Mutating an antibody Fv against a Microbacteriaceae methyltransferase

The antibody covers a patch of this methyltransferase made of an arginine-bearing loop, one face of a helix, and the proline and leucine just beyond that helix.

Target sequence: MMDNTGTWVAVGPAGAVGSIRRASDGFHVELYGRRGRGGTYPSLETAKGAVHAALGPLADRPEFRAH

Starting antibody: VH: QVQLQQSGAELARPGASVKLSCKASGYTSANQEIQWLKQRPGQGLEWIGAIDIDTGTTKFTQKFKDKATLTADKSSTTAYMQLSSLASEDSAVYYCARDSEDVPGFAYWGQGTTLTVSS VL: QAVVTQESALTTSPGETVTLTCRSSTGAVTGGHDANWVQEKPDHLFTGLIGGTSLRAPGVPARFSGSLIGDKAALIITGAQTEDEAIYFCALFIDNTYVFGGGTKLTVL

Backbone model:
């Protein structure tokens, strides 16, 4: 994991499903199809888990790619 | 106005099968993921599994993978759960539930279907 | 097997603030556990209150809020009302499925 990157894109089977952006107040989650399910989390690993959970039980855990 | 209407009470014998239904209605557009839950009398809730009404994709806990079968009818937005090889421990109230657009999990619930398995 | 643990019963009074908690045997509860809080009232009336740890479902009164406190998820009822007397379940997303706690019976006297 590269701690010096500021943005990660979550990638599902059909393409990008969301993103995580590091800011001074934590890691900001955005889901491209469900804006109300975003949030701010204290660590990258918690933010990744939140993206997966917000996609629901039928979704596989997405791949996270640093940018 | 999201509503989940479940089928009526069932009385069954051990060894039989039953099929329960959950009709979704309201202003929900796509992605109708219906989750199923079991509550035995005086006990807590167990998550059984989920189905995407549009794709037919399913997931189950290990406990229920050989007990329950989930199907759906996209045109009527109805999910079905068949329970097979019924035994006394299958007597319970069964619920369907779903998320809302902006809140994951279990925002909306059906009224429940009571199943009694009696010899 | 993950076990989700809640207080079995709590008693409060109208106007008081009460906190219900939800613990996982697998470790600290995080945002990835998608903590959900569900209310059961008599005659099998289930209503979702909170999902995603802190997101209030449509139509749920503002006195209901959710958060993480220490290693646990929490449902906070600020200014409890007599109609809040119910059983409250939490559910946590663990290993791509939901695991429910045993429920907390809240009495409002």
């Amino acid at each position: 994991m590269m701690d010096n990157t500021g943005t990660w894109v979550a990638v599902g089977p059909a393409g990008a499903v969301g993103s995580i952006r590091r800011a001074s107040d934590g890691f900001h989650v955005e889901l491209y199809g469900r804006r109300g399910r975003g949030g701010t989390y204290p660590s990258l690993e918690t933010a990744k888990g939140a993206v997966h959970a917000a996609l629901g039980p039928l979704a596989d855990r997405p791949e996270f790619r640093a940018h | 106005q999201v509503q989940l209407q479940q089928s009526g009470a069932e009385l069954a014998r051990p060894g039989a099968s039953v099929k329960l239904s959950c009709k979704a209605s309201g202003y929900t557009s796509a992605n109708q993921e219906i989750q199923w839950l079991k509550q035995r009398p005086g006990q807590g809730l167990e998550w059984i599994g989920a189905i995407d009404i549009d794709t037919g994709t399913t997931k189950f806990t290990q406990k229920f993978k050989d007990k329950a079968t989930l199907t759906a009818d996209k045109s009527s937005t109805t999910a079905y759960m068949q329970l097979s090889s019924l035994a006394s421990e299958d007597s319970a109230v069964y619920y369907c539930a779903r998320d809302s657009e902006d809140v994951p999990g279990f925002a909306y619930w059906g009224q429940g279907t009571t199943l009694t398995v009696s010899s | 097997q993950a076990v989700v643990t809640q207080e079995s019963a709590l008693t409060t009074s109208p106007g008081e603030t009460v906190t219900l908690t939800c613990r996982s045997s697998t470790g600290a509860v995080t945002g990835g556990h998608d903590a959900n809080w569900v209310q059961e009232k008599p005659d099998h009336l289930f209503t979702g209150l909170i999902g995603g740890t802190s997101l209030r479902a449509p139509g749920v009164p503002a006195r209901f809020s959710g958060s993480l406190i220490g290693d646990k998820a929490a449902l906070i009822i600020t200014g409890a009302q007599t109609e809040d007397e119910a059983i409250y379940f939490c559910a946590l997303f663990i290993d791509n499925t939901y695991v429910f706690g045993g429920g907390t019976k809240l009495t409002v006297l």

Numbering runs sequentially along each chain. Antibody residues are marked heavy or light, and unmarked residues belong to the target. All structures and binding changes here come from computational prediction, not from observation. Each mutant is compared with the parent sequence, the best design up to that point.

1. What does heavy D99T + light G31H do? Heavy D99 in CDR-H3 forms salt bridges with R34 and R37, while light G31 in CDR-L1 grazes Y41, T46 and A50. The pair is predicted to destabilize the complex. The histidine packs on Y41 and T46, but the threonine holds no steady contact. Losing the charge pairing probably outweighs the added packing.

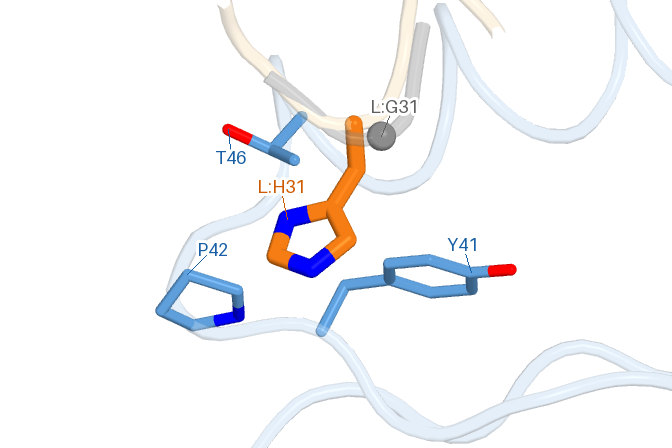
Light G31H near target Y41, P42 and T46, with the old side chain gray, the new one orange and target residues blue. Here and below, any dashes link polar atoms that lie close in one sampled model; only those that persist from model to model count as bonds in the text.

2. How does light F93V fare? This CDR-L3 phenylalanine rests on A53 and P57. Valine is predicted to destabilize the complex. It makes no lasting contact, probably because it is too short to reach the surface the ring covers.

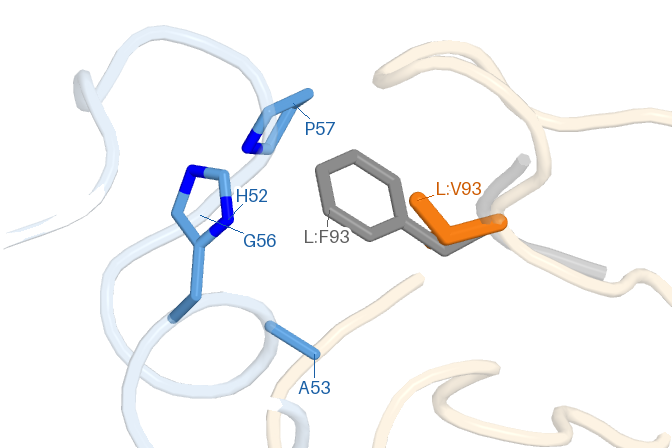
Light F93V with target H52, A53, G56 and P57.

3. What follows from heavy D52I + T58M? Both CDR-H2 residues only brush L58. The prediction is a destabilized complex. No reliable binding arrangement emerges, so contacts cannot explain the result or single out either mutation.

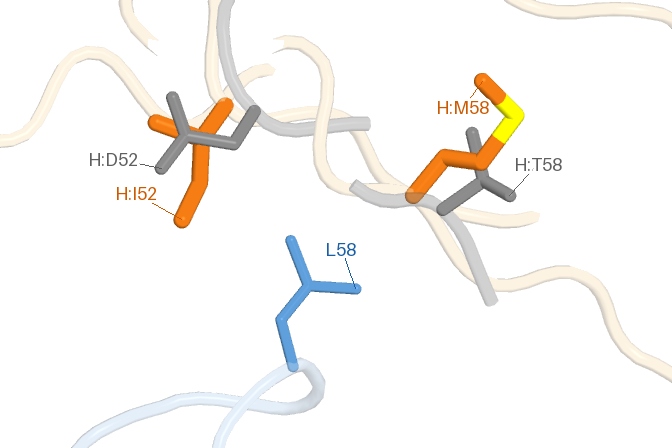
Heavy D52I + T58M beside target L58.

4. What is the effect of light Y98L? The tyrosine, in CDR-L3, lies against P57. This mutation is predicted to destabilize the complex. Leucine hardly reaches P57, and heavy D102 loses its hydrogen bond to the G36 backbone. A flat aromatic face probably suits the proline ring better than a branched chain does.

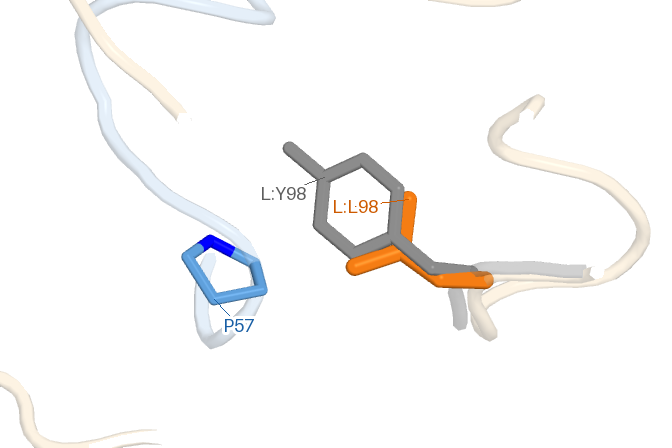
Light Y98L beside target P57, with the parent laid onto the mutant's pose.

5. How does heavy A50V + D99Q compare? Heavy A50 in CDR-H2 touches L58, and heavy D99 pairs with both arginines. Together the mutations are predicted to destabilize the complex. Valine reaches both P57 and L58, but glutamine only skims R34, and the backbone hydrogen bonds from heavy S100 to R37 and heavy D102 to G36 disappear. The missing negative charge is the likely cause, though valine is not tested alone.

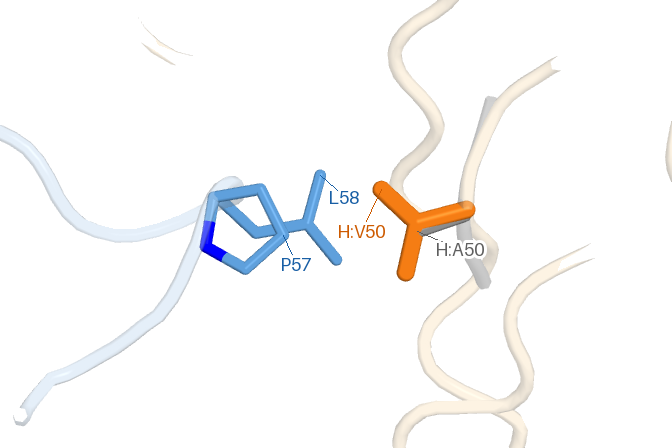
Heavy A50V against target P57 and L58.

6. What about heavy D99I alone? Isoleucine replaces the aspartate that bridges R34 and R37. Destabilization is predicted, and the mutant has no dependable pose. Threonine, glutamine and isoleucine all lack the negative charge, which suggests that the arginines need an acidic partner here.

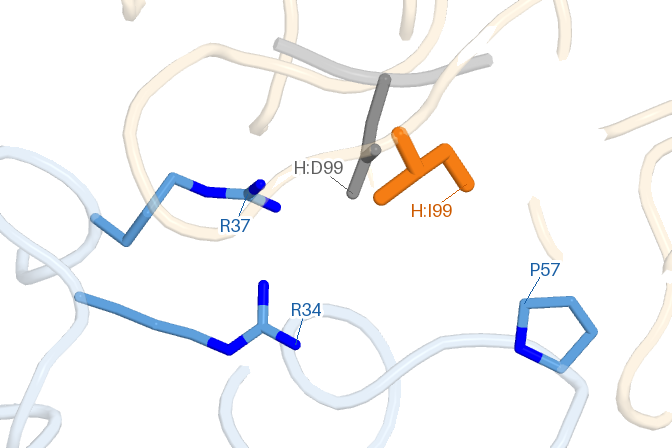
Heavy D99I with target R34, R37 and P57.

7. What happens with heavy Q35K + A50S? Heavy Q35 in CDR-H1 grazes P57, and heavy A50 sits against L58. This mutant is predicted to destabilize the complex greatly. Its placement on the target is uncertain. A new charge and a hydroxyl may be poorly suited to these nonpolar neighbors, but their effects cannot be separated.

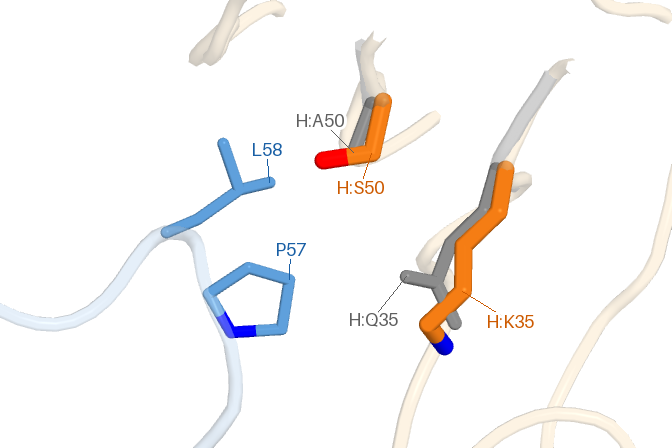
Heavy Q35K + A50S near target P57 and L58, with the mutant laid onto the parent's pose.

8. What does heavy P104Y bring? This CDR-H3 proline packs against R37. Tyrosine is predicted to destabilize the complex. It lies on R34 instead, while R37 loses its salt bridge to heavy D99 and its hydrogen bond to heavy S100. The bond from heavy D102 to G36 also goes. The bulky ring probably disturbs the fit between the two loops.

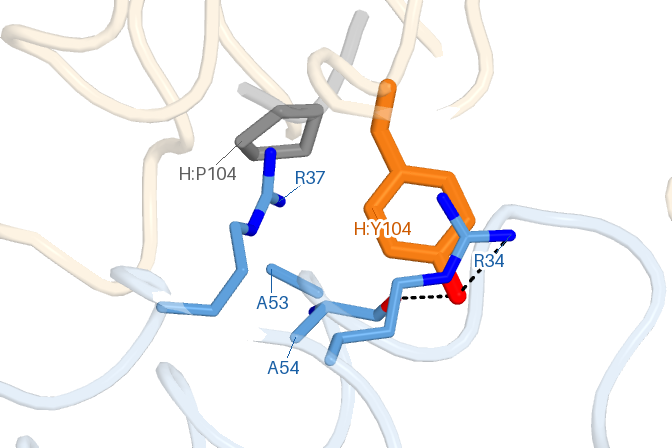
Heavy P104Y among target R34, R37, A53 and A54.

9. How does heavy K59M turn out? The CDR-H2 lysine leans on P57 and donates a hydrogen bond to its backbone. The computed effect is to destabilize the complex. Methionine only brushes P57 and L58 and cannot donate that bond, which may explain the loss.

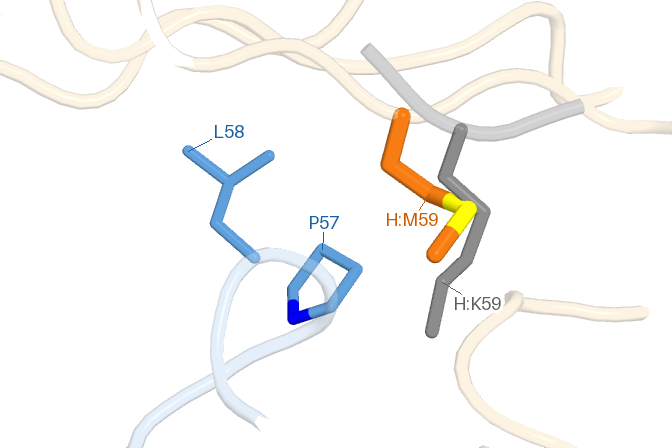
Heavy K59M beside target P57 and L58.

10. What comes of heavy P104S + light G32S? The proline contacts R37, and the CDR-L1 glycine lightly touches T46, G49, A50 and A53. The pair is predicted to stabilize the complex and becomes the parent sequence. Light S32 settles on G49 and light F93 gains G56, while heavy S104 just grazes A54. Heavy D102 leaves G36, and light Y98 leaves P57. Serine may fill the space over the helix glycine, but neither mutation is isolated.

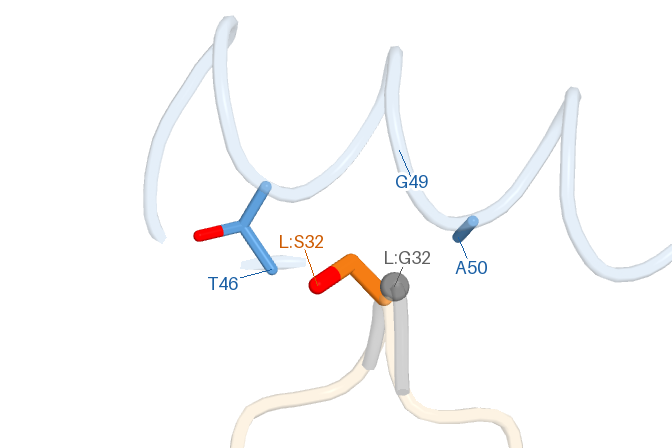
Light G32S facing target T46, G49 and A50.

11. What is the result of light D34A? This CDR-L1 aspartate presses on A53. Alanine is predicted to stabilize the complex, and the mutation joins the parent sequence. It scarcely touches A53, but heavy D99 now packs on R37 and light Y98 returns to P57. The gain plausibly comes from removing a charge that sits against a nonpolar surface.

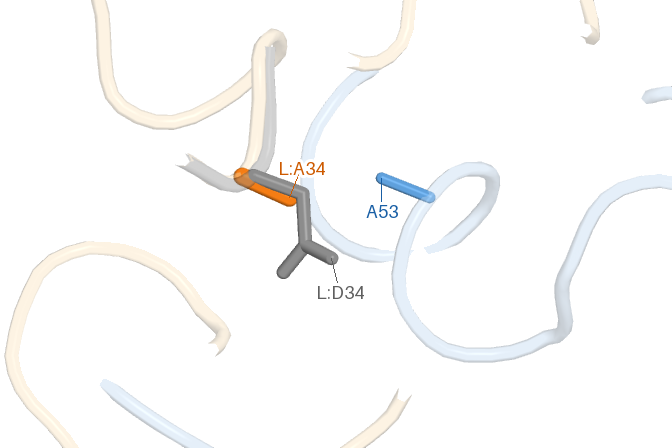
Light D34A beside target A53.

12. What does light T30G + S54I change? Light T30 in CDR-L1 skims T46, and light S54 in CDR-L2 has no regular target contact. A large destabilization of the complex is predicted. Neither new residue steadily touches the target, and light N96 stops packing on P57. These contacts hardly account for so large an effect, so altered loop shape may be involved.

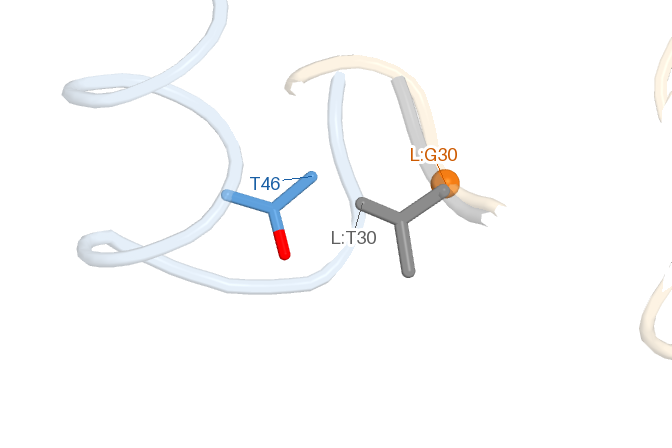
Light T30G near target T46.

13. How does the complex respond to heavy E33F + light G31P? The CDR-H1 glutamate lies on L58, and the glycine grazes Y41, T46 and A50. The mutations are predicted to destabilize it severely. Phenylalanine keeps the L58 contact and proline packs on Y41 and T46, but R37 loses its bonds to heavy D99 and heavy S100. Either the larger ring or the stiffer loop could shift the antibody off that arginine.

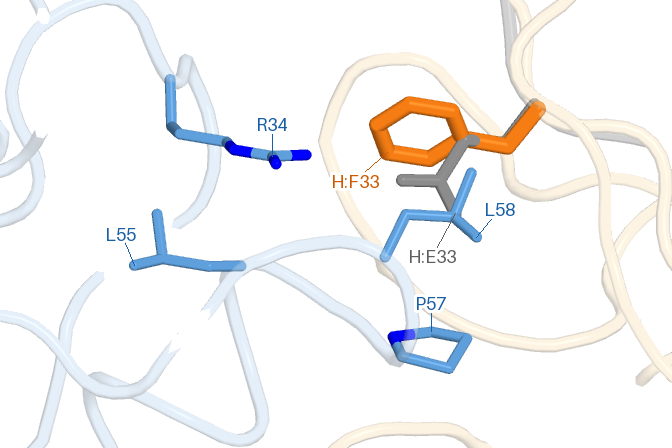
Heavy E33F with target R34, L55, P57 and L58.

14. Where does heavy S29L + S104P lead? Heavy S29 in CDR-H1 makes no steady contact, while heavy S104 packs on R37 in the current parent. This mutant is predicted to stabilize the complex and becomes the parent sequence. The restored proline also packs on R37, and heavy D102 regains its bond to G36, although heavy D99 and light Y98 lose some packing. Heavy L29 stays off the target. Proline may steady CDR-H3, but an indirect contribution from leucine is possible.

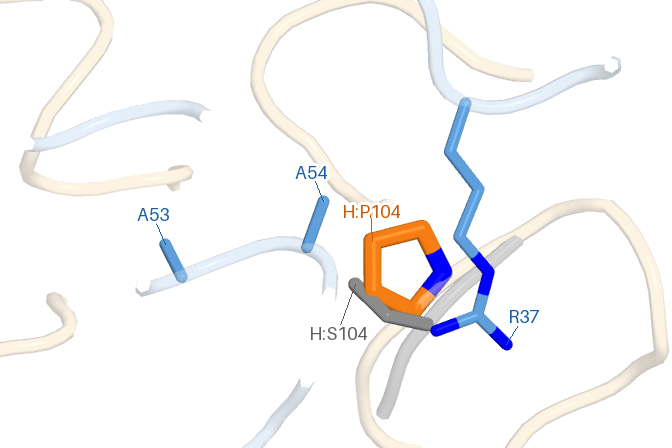
Heavy S104P with target R37, A53 and A54.

15. What does heavy D52N do? The aspartate makes only glancing contact with L58. Stability is predicted to be essentially unchanged, and the parent sequence stays. Asparagine grazes L58 in the same way, suggesting that the charge matters little here.

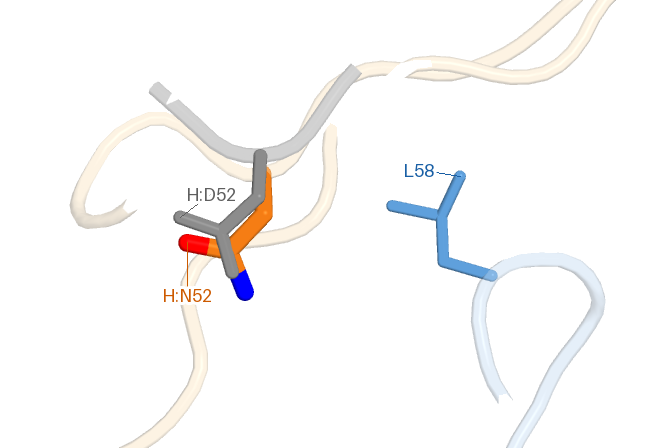
Heavy D52N beside target L58.

16. How does heavy I51L + K59F perform? In this parent both CDR-H2 residues are at the margin, with heavy I51 brushing L58 and heavy K59 brushing P57 and L58. The pair is predicted to destabilize the complex sharply. No trustworthy pose is available to show why. Like methionine, phenylalanine lacks lysine's charged tip, but the leucine could also be responsible.

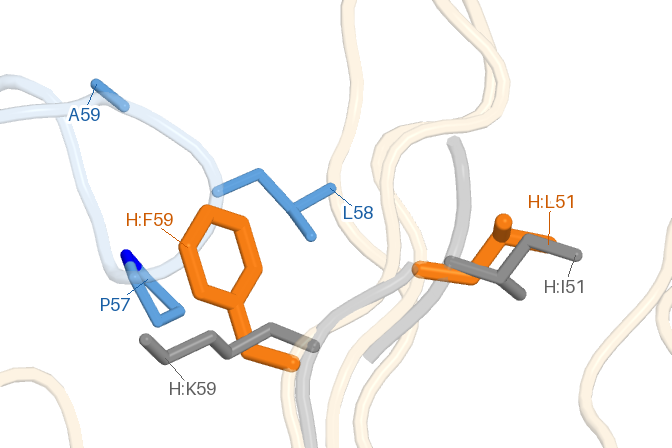
Heavy I51L + K59F near target P57, L58 and A59, with the mutant laid onto the parent's pose.

17. What does light T30G + S54I do in the current parent? The threonine still skims T46, and the serine remains off the target. Again the pair is predicted to destabilize the complex greatly. Glycine grazes T46, isoleucine grazes G39, and heavy P104 gains A54, none of which explains the loss.

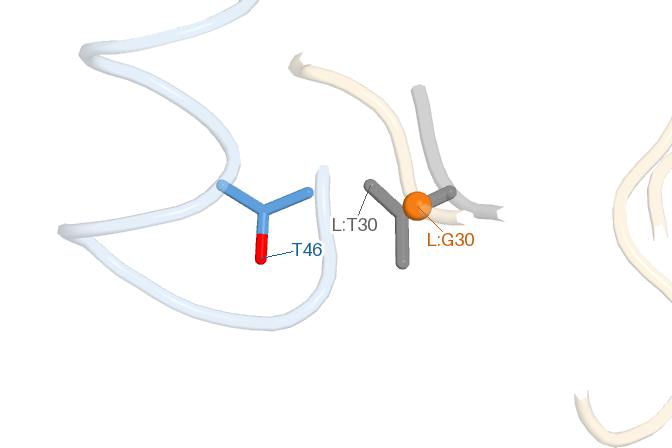
Light T30G beside target T46.

The best design is the parent sequence from mutant 14, carrying heavy S29L + light G32S + light D34A. Its complex is confidently modelled and predicted to be far more stable than the starting one.

Final antibody: VH: QVQLQQSGAELARPGASVKLSCKASGYTLANQEIQWLKQRPGQGLEWIGAIDIDTGTTKFTQKFKDKATLTADKSSTTAYMQLSSLASEDSAVYYCARDSEDVPGFAYWGQGTTLTVSS VL: QAVVTQESALTTSPGETVTLTCRSSTGAVTGSHAANWVQEKPDHLFTGLIGGTSLRAPGVPARFSGSLIGDKAALIITGAQTEDEAIYFCALFIDNTYVFGGGTKLTVL

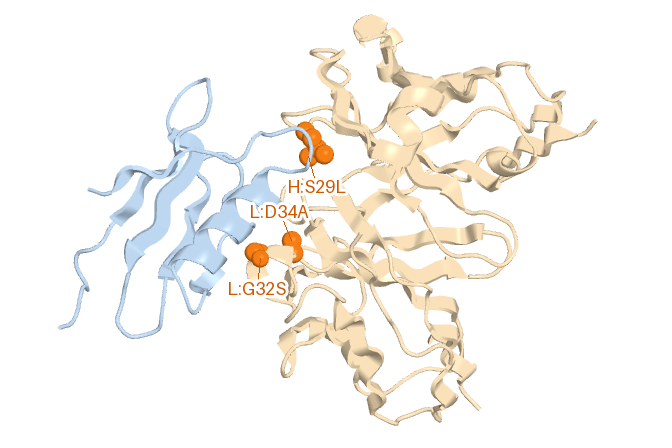
The whole final complex, with the target pale blue, the antibody pale orange and side chains that differ from the start as orange spheres.

At the target's arginine loop, the predictions favor an acid at heavy 99 to pair with R34 and R37. Heavy S100, E101 and D102 add hydrogen bonds involving the backbone at R37 and G36. Heavy 104 suits a compact residue, proline in the best design.

Around P57 and L58, they favor aromatic rings at light 93 and 98 and keeping heavy K59, although light Y98 and heavy K59 are not firm contacts in the final model. Heavy E33, W47 and A50 pack on this patch, and light N96 hydrogen bonds to H52 and the P57 backbone. Along the helix, small uncharged residues do well, with serine at light 32 over G49 and alanine at light 34 near A53.

The predictions argue against neutralizing heavy D99, trimming the CDR-L3 rings or putting a bulky ring at heavy 104. They also disfavor the pairs heavy Q35K + A50S, heavy I51L + K59F and light T30G + S54I, and mutants that gain packing elsewhere while loosening the hold on R37.